# Reading an antibody interface with TsaE

We start with an antibody Fv sitting across several loops and a helical edge of its target, the bacterial tRNA threonylcarbamoyladenosine biosynthesis protein TsaE.

Here is the target: MEIKIQSLEQIHEAAREFISAMGDNTVFALYGKMGAGKTTFVKALCEELGVSDVITSPTFAIVNEYRSDEGGELIYHFDFYRIKKLSEVYDMGYEDYFYSGALCFIEWPELVEELLPGDAVKVTIEELEDGTRKIVIND

And here is the starting design: VH: QVQLKESGPGLVAPSQSLSITCTVSGLSISDYGFNWVRQPPGKGLEWLGMIYFGGNIRYNSTLKSRLSISKDNSKSQIFLKMNSLQTIDDARYYCVRQDTTRRILDYWGQGTLVTVSA VL: QAVVTQESALTTSPGETVTLTCRSSTGAVTKKNAANWVQEKPDHLFTGLIGATNIRIPGVPARFSGSLIGDKAALTITGAQTEDEAIYFCALLSGRRTVFGGGTKLTVL

Modelled complex:
């Protein structure tokens, strides 16, 4: 499945389309180059899921926890960009997040590829030459 | 060994609420998920929802508006509340332990029969 | 949305090998669905047999095995016993929900 974002004004419509396509999946691995718009898209996803808290990049914290105002849905947003060793991921207790039943949006999943759940959904975010973002859900 | 025991009211009047408690013995519940499943008379199994080890909850979407699941780790108890019961809710109600990492439903309670009578 | 379908009834004899299947209306059953198998005996006694497609739950006799066959999950009983006469349910698990099949009544004559 493919979603295109031609301008920032379309990001929330794209987030709603992504949410309707998530089905019964909870763990989403977001692949893309730095600056492709991964964090911006996760922010839009959280907002459409009903998060009213300030949503910031977890690059330094590794993981941020959010809760939807409606229904109390638990959301974890990861950024593994700064990890140097897999032992850091083990030390944080990653299994308590990935297998918690919460929605997990994982940036830089290639650094923890072997630790991803087998049913993690691969999502590619790419910036095209005209600045359009293309999101591909590889289920 | 690990035992799960459901206790509930037996008989419920129409439009009233159901509360069932699953008491777990033999180990701590804090590392496991727990499912609620029901079996109407002469019918198969229907999943109602589950609570994960960390407290996150998932519900059967068709019943979500009437269901509430919670737990108390210190008492080793899992709770089901269902509102607005009708005769279609007649069933034996079970709690089922889950290893959430591997997705294994390993221990089933004996179930408690709930009858909605007019 | 998904409908999980099982054979309504199967008959076997002691010592025979029998295979029960479990299919999904939404597509092929894979390890991602983490198929579980549970046995119901009188009087409403449920015992977990298999989880995560092929993992035998501790204490379950070795004659019970789980697998994927084509696009379905399968429970195989190798050398059926008379006490295996029961109703067998499969369950397909996802990140958000669990869906049970309608159950297979196994008769052992």
């Amino acid at each position: 499945m493919e979603i295109k974002i031609q301008s920032l004004e379309q990001i929330h419509e794209a987030a709603r389309e992504f949410i309707s396509a998530m089905g019964d999946n909870t763990v989403f691995a977001l692949y893309g180059k730095m600056g492709a718009g991964k964090t911006t898209f996760v922010k839009a996803l959280c907002e459409e899921l009903g998060v009213s808290d300030v949503i910031t990049s977890p690059t330094f914290a590794i993981v941020n926890e959010y809760r939807s105002d409606e229904g109390g849905e638990l959301i974890y947003h990861f950024d593994f960009y700064r990890i140097k060793k897999l032992s850091e991921v083990y030390d944080m207790g990653y299994e308590d997040y990935f297998y918690s039943g919460a929605l997990c949006f994982i940036e830089w999943p290639e650094l923890v590829e072997e630790l991803l759940p087998g049913d993690a959904v691969k999502v590619t975010i790419e910036e095209l030459e005209d600045g359009t973002r293309k999101i591909v859900i590889n289920d | 060994q690990v035992q799960l025991k459901e206790s509930g009211p037996g008989l419920v009047a129409p439009s009233q609420s159901l509360s069932i408690t699953c008491t777990v013995s033999g180990l701590s519940i804090s590392d496991y998920g727990f499912n609620w499943v029901r079996q109407p008379p002469g019918k198969g199994l229907e999943w109602l929802g589950m609570i994960y080890f960390g407290g996150n909850i998932r519900y059967n979407s068709t019943l979500k508006s009437r269901l509430s699941i919670s737990k108390d780790n210190s008492k080793s108890q899992i709770f089901l509340k269902m509102n607005s019961l009708q005769t279609i809710d007649d069933a034996r109600y079970y709690c089922v332990r889950q290893d959430t990492t591997r997705r294994i439903l390993d221990y089933w309670g004996q179930g408690t029969l709930v009858t909605v009578s007019a | 949305q998904a409908v999980v379908t099982q054979e309504s009834a199967l008959t076997t004899s002691p010592g025979e090998t029998v295979t029960l299947t479990c299919r999904s209306s939404t597509g092929a059953v894979t390890k991602k669905n983490a198929a579980n198998w549970v046995q119901e005996k009188p009087d409403h006694l449920f015992t977990g047999l298999i989880g995560a497609t092929n993992i035998r739950i501790p204490g379950v006799p070795a004659r019970f095995s789980g697998s994927l066959i084509g696009d379905k999950a399968a429970l195989t009983i190798t050398g059926a016993q008379t006490e295996d006469e029961a109703i067998y349910f499969c369950a397909l698990l996802s990140g958000r929900r669990t869906v049970f099949g309608g159950g297979t009544k196994l008769t052992v004559l």

Every structure and binding effect I describe comes from computed models, not from measurement. Binder residues carry H: or L: for the heavy or light chain, target residues have no prefix, and numbering runs sequentially along each chain.

In CDR-H2, H:Y52 and H:F53 cover a patch made of D96, Y99, S100 and G101. From CDR-H3, H:T101 rests against Y99 and H:R103 pairs with D119. On the light side, L:K32 also meets D119, while CDR-L3 gathers around D24 and reaches to E73.

## 1. H:R103K

If I had to sum up the prediction for H:R103K in a word, it would be better. Lysine keeps the salt bridge that arginine makes with D119, and elsewhere H:N56 gains a hydrogen bond to the S100 backbone. Perhaps the smaller charged group lets the loops settle more comfortably. This variant becomes the current lead.

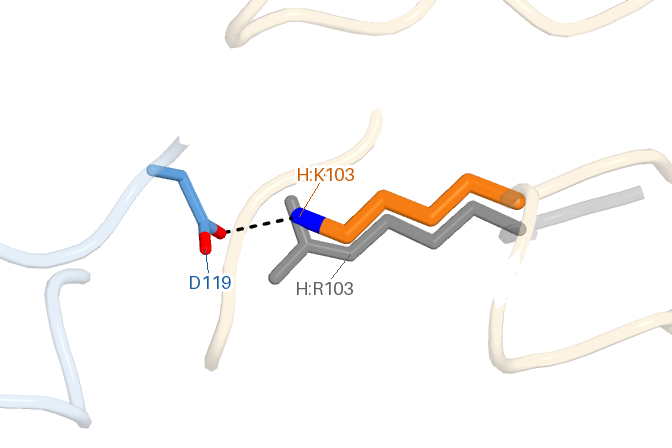
H:R103K beside D119, with the old side chain in gray, the new one in orange and the target in blue. Each close-up shows one of several predicted models, with close polar atoms joined by dashes; only those that persist from model to model count as bonds in the text.

## 2. H:N56I and H:R58K

Next come H:N56I and H:R58K, and their computed effect on binding is favorable. Isoleucine gives up hydrogen bonds to the S100 and G101 backbone and instead nestles against L74, S100, G101 and A102. Lysine keeps the hydrogen bond to the G101 backbone but drops arginine's salt bridge with E73, and L:R96 loses its bond to G23.

A nonpolar fit near L74 and A102 may outweigh those losses, though we cannot separate the mutations. Both go into the current lead.

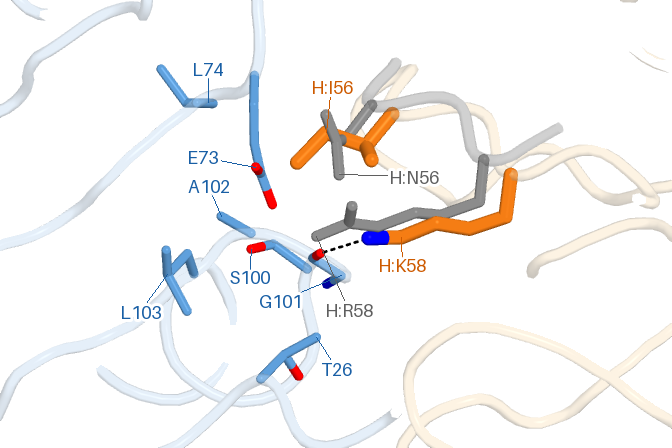
H:N56I and H:R58K among target residues including E73, L74, S100, G101 and A102.

## 3. L:A34S and L:G95S

With L:A34S and L:G95S, predicted binding is improved. L:34, in CDR-L1, makes no lasting target contact as either residue. In CDR-L3, glycine's backbone hydrogen bond with D24 gives way to serine's bonds with T26 and D119, and L:R96 also loses its backbone bond with D24.

Meanwhile, H:Y52 reaches Y99, L:K31 reaches G118 and L:K32 reaches V121. The new hydroxyl at L:95 plausibly helps seat the interface, but L:A34S could contribute indirectly. The current lead takes both.

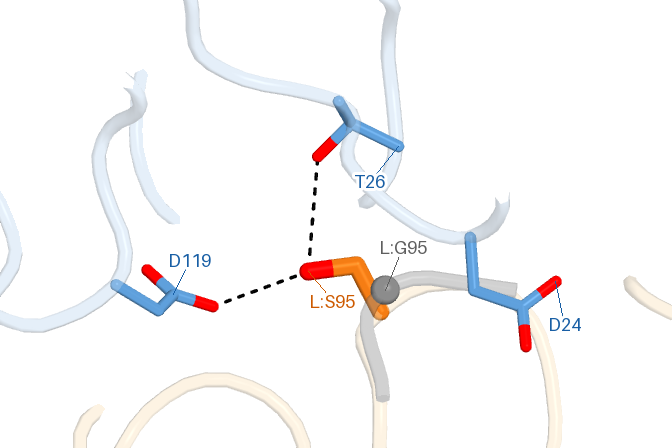
L:G95S with D24, T26 and D119.

## 4. H:T100F and L:S94Y

Built into the current lead, H:T100F and L:S94Y loosen modelled binding sharply. Phenylalanine only grazes Y99, as threonine does, and tyrosine lies against D24, as serine does. L:R96 regains its backbone bond with D24, but CDR-L1 lets go of G118 and V121. The rings find no new partners, and I suspect their bulk disturbs the fit. We keep neither.

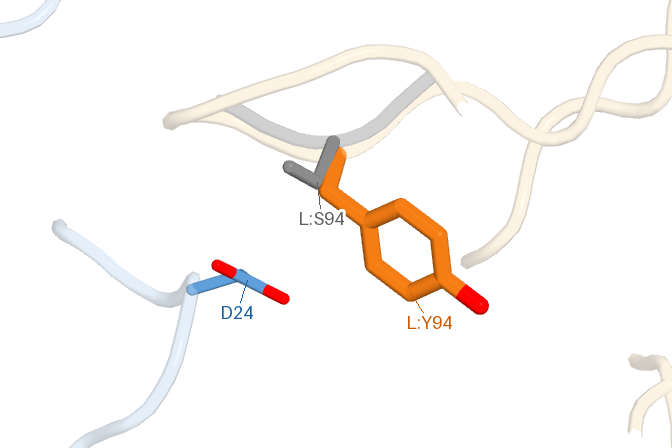
L:S94Y next to D24.

## 5. H:I56N and L:K32R

With the current lead as baseline, H:I56N and L:K32R greatly lower predicted affinity. Asparagine recovers its backbone hydrogen bonds but surrenders isoleucine's packing, including L74 and A102. Arginine retains lysine's salt bridge with D139 and adds hydrogen bonds to N25 and the D119 backbone, yet leaves V121. L:K31 also loses G118, and L:S95 its bond to D119.

The new hydrogen bonds apparently do not repay what is lost, and the lead stands.

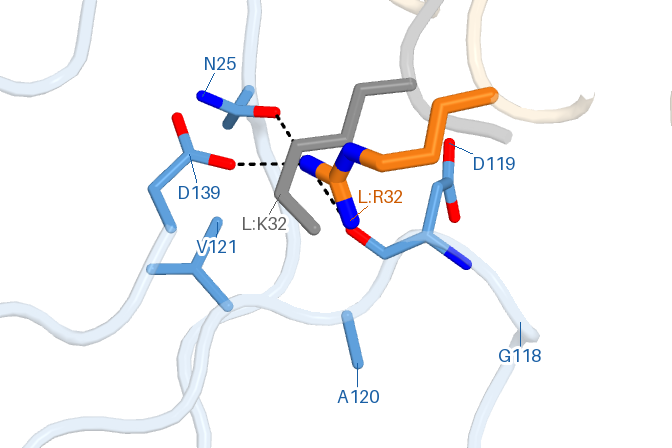
L:K32R among N25, G118, D119, A120, V121 and D139.

## 6. H:K58S and L:K32V

Make H:K58S and L:K32V, and binding is expected to be badly compromised. Serine loses lysine's hold on G101. Valine still touches D119, but the V121 contact and the D139 salt bridge disappear. The whole pose shifts, shedding contacts with Y99, G118 and N25. Reach probably matters at one or both positions, and both lysines stay.

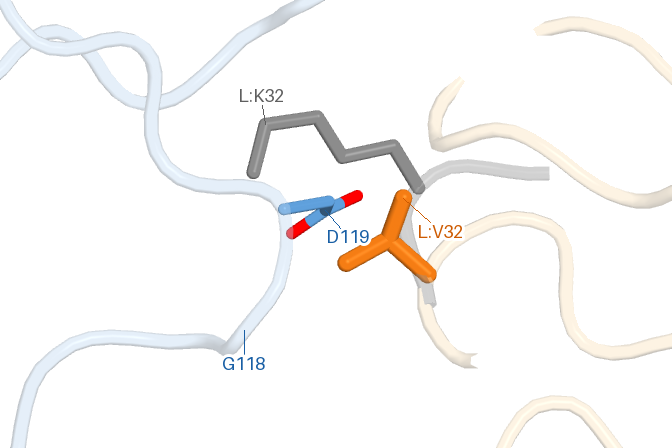
L:K32V near G118 and D119, with the old binder laid onto the new pose.

## 7. H:F53R and L:R97K

To sum up H:F53R with L:R97K briefly, the prediction is far worse. Phenylalanine lies across D96, Y99 and S100, whereas arginine offers only a salt bridge to D96. At L:97, lysine preserves both the packing and the salt bridge with D24. That makes the missing ring the likelier cause, although this pair cannot prove it. Neither mutation is kept.

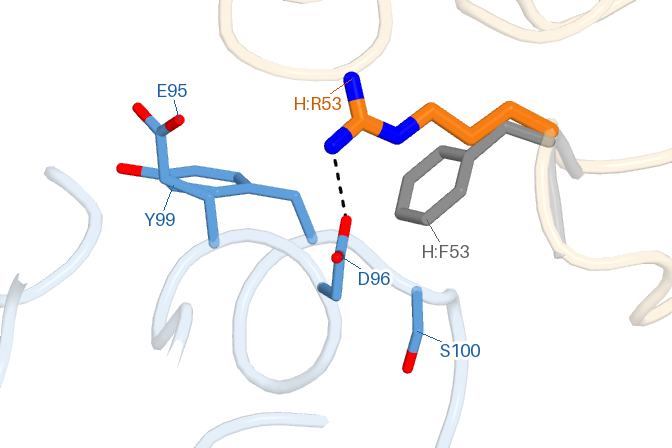
H:F53R facing E95, D96, Y99 and S100.

## 8. H:Y52R and H:F53R

For H:Y52R with H:F53R, the computed effect on binding is strongly unfavorable. In the current lead, these neighboring rings cover D96 and Y99 through G101. With both replaced, the binder cannot be placed reliably, so there are no new contacts to read. Flexible, charged side chains seem poor substitutes for that aromatic surface, and the lead is unchanged.

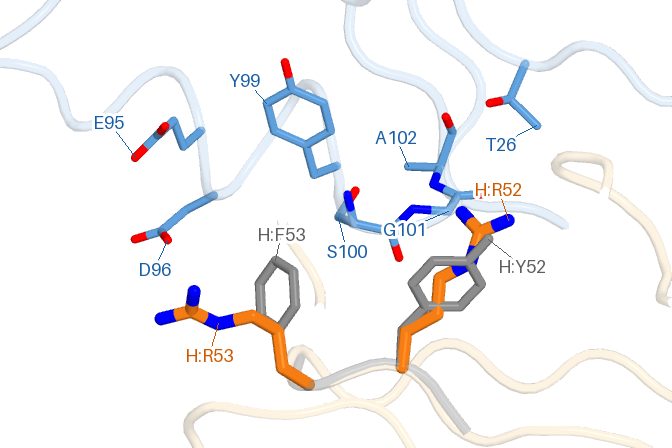
H:Y52R and H:F53R laid onto the earlier design's pose, near target residues including D96, Y99, S100 and G101.

## 9. H:Y52E

Under H:Y52E, predicted binding is severely impaired. Tyrosine leans on Y99, S100 and G101, while the glutamate variant finds no dependable orientation. Losing the ring could be enough, and a negative charge near an acidic stretch of the target may add to the cost. Tyrosine stays.

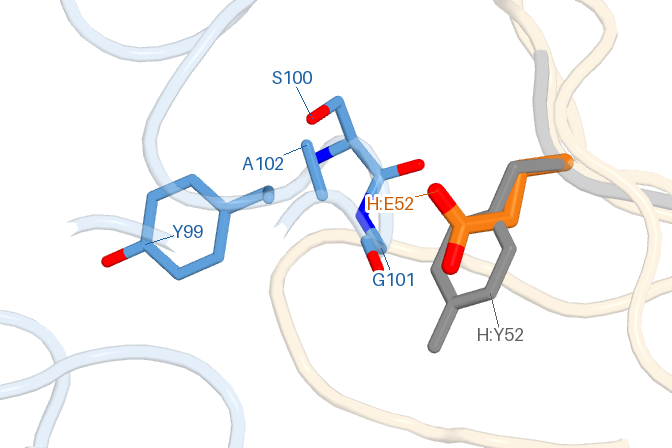
H:Y52E laid onto the earlier design's pose, beside Y99, S100, G101 and A102.

## 10. H:T100I and L:S95H

Introduced into the current lead, H:T100I and L:S95H weaken modelled binding a great deal. Locally, little explains it: isoleucine makes fuller contact with Y99, histidine still touches T26 and bonds to D119, and L:S94 gains a hydrogen bond to D24.

However, the hydrogen bond to T26 goes, and CDR-L1 again loses G118 and V121. Larger side chains may be nudging the light chain out of place. We set both aside.

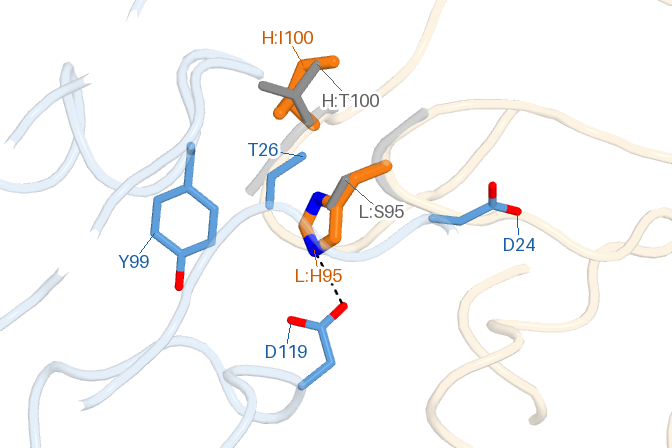
L:S95H and H:T100I with D24, T26, Y99 and D119.

## 11. H:K103P

Relative to the current lead, H:K103P lowers predicted affinity steeply. Proline cannot form the salt bridge to D119 that both lysine and arginine make, and no trustworthy pose emerges. Proline also constrains the backbone, so lost charge and a distorted CDR-H3 are both plausible causes. We keep lysine.

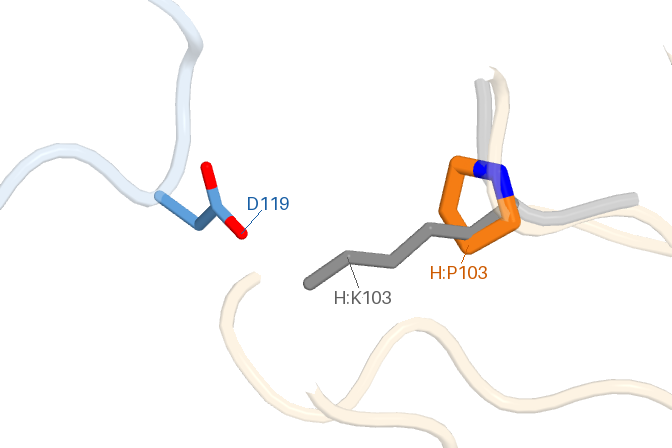
H:K103P laid onto the earlier design's pose, next to D119.

## 12. H:T100Q and L:R96N

If we make H:T100Q and L:R96N, binding is expected to suffer heavily. Glutamine, like threonine, merely brushes Y99. At L:96, arginine touches D24 and T26, bonds to the N25 backbone and forms a salt bridge with E73; asparagine retains only the D24 contact.

L:S95 picks up a backbone bond with D24, apparently too little to compensate. I suspect the lost arginine most, though it is not tested alone. The lead holds.

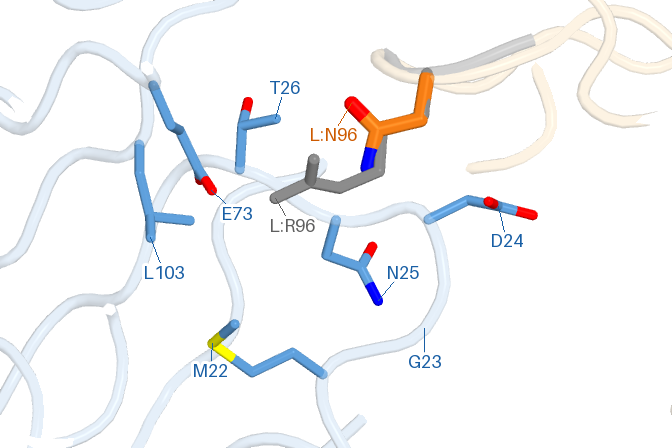
L:R96N among target residues including D24, N25, T26 and E73.

## 13. H:F53I

My short summary of H:F53I is that it is predicted to be much worse. Isoleucine just skims D96, where phenylalanine spans D96, Y99 and S100. Although L:S94 gains a bond to D24, H:Y52 loses Y99, L:K32 loses V121 and L:S95 loses its bond to T26. Hydrophobicity alone seems insufficient here, and the broad, flat ring probably matters. Phenylalanine stays.

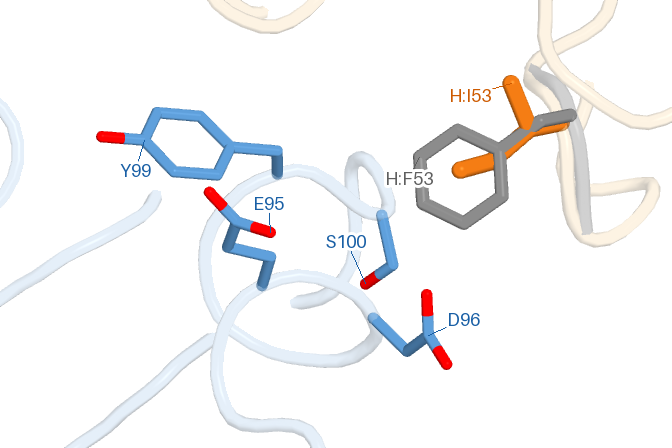
H:F53I opposite E95, D96, Y99 and S100.

## 14. H:Y52W

For H:Y52W, the modelled effect on binding is highly unfavorable. Tryptophan still meets S100 and G101 but misses Y99. H:K58 also loses its packing against G101, and L:K32 its contact with V121. Since even another aromatic fares poorly, this site seems to suit tyrosine's particular size and shape. The mutation is dropped.

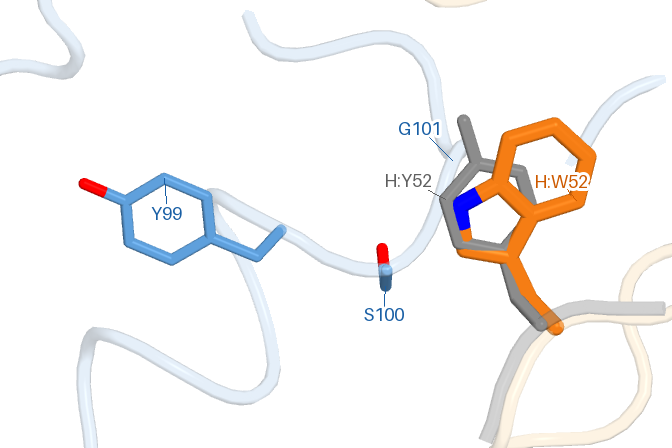
H:Y52W alongside Y99, S100 and G101.

## What TsaE asks of a binder

The best design overall is variant 3, which carries H:N56I, H:R58K, H:R103K, L:A34S and L:G95S. It is predicted to bind far better than the start, and its interface is modelled with confidence.

Here is its sequence: VH: QVQLKESGPGLVAPSQSLSITCTVSGLSISDYGFNWVRQPPGKGLEWLGMIYFGGIIKYNSTLKSRLSISKDNSKSQIFLKMNSLQTIDDARYYCVRQDTTRKILDYWGQGTLVTVSA VL: QAVVTQESALTTSPGETVTLTCRSSTGAVTKKNSANWVQEKPDHLFTGLIGATNIRIPGVPARFSGSLIGDKAALTITGAQTEDEAIYFCALLSSRRTVFGGGTKLTVL

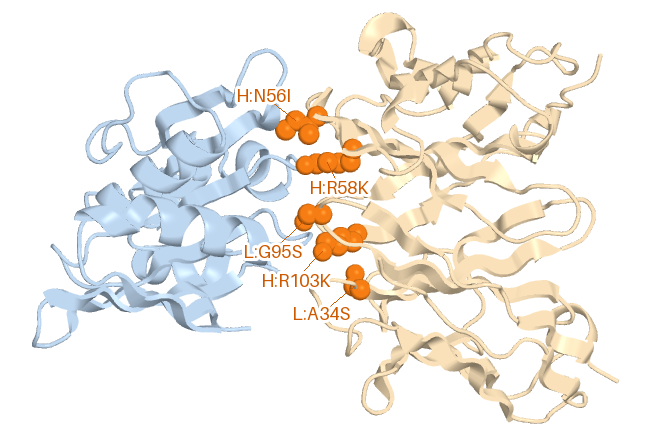
The whole final complex, with the target pale blue, the binder pale orange and side chains that differ from the start as orange spheres.

Over the target's D96 to A102 stretch, the predictions favor close packing: tyrosine at H:52, phenylalanine at H:53, and H:T101 against Y99. They also favor nonpolar isoleucine at H:56 and a lysine at H:58 that reaches the G101 backbone, though that evidence comes from paired mutations.

Around this patch, the favored design matches long, positive side chains to target acids: H:K103 with D119, L:K32 with D139, L:R96 with E73 and L:R97 with D24. A small, polar serine at L:95 links T26 and D119.

The predictions argue against replacing either CDR-H2 ring or putting proline at H:103. More tentatively, they discourage shortening the basic side chains at H:58, L:32 and L:96, or adding bulk at H:100, L:94 and L:95. Above all, they favor preserving the overall fit, including CDR-L1 against G118 and V121, over gaining a hydrogen bond or salt bridge at its expense.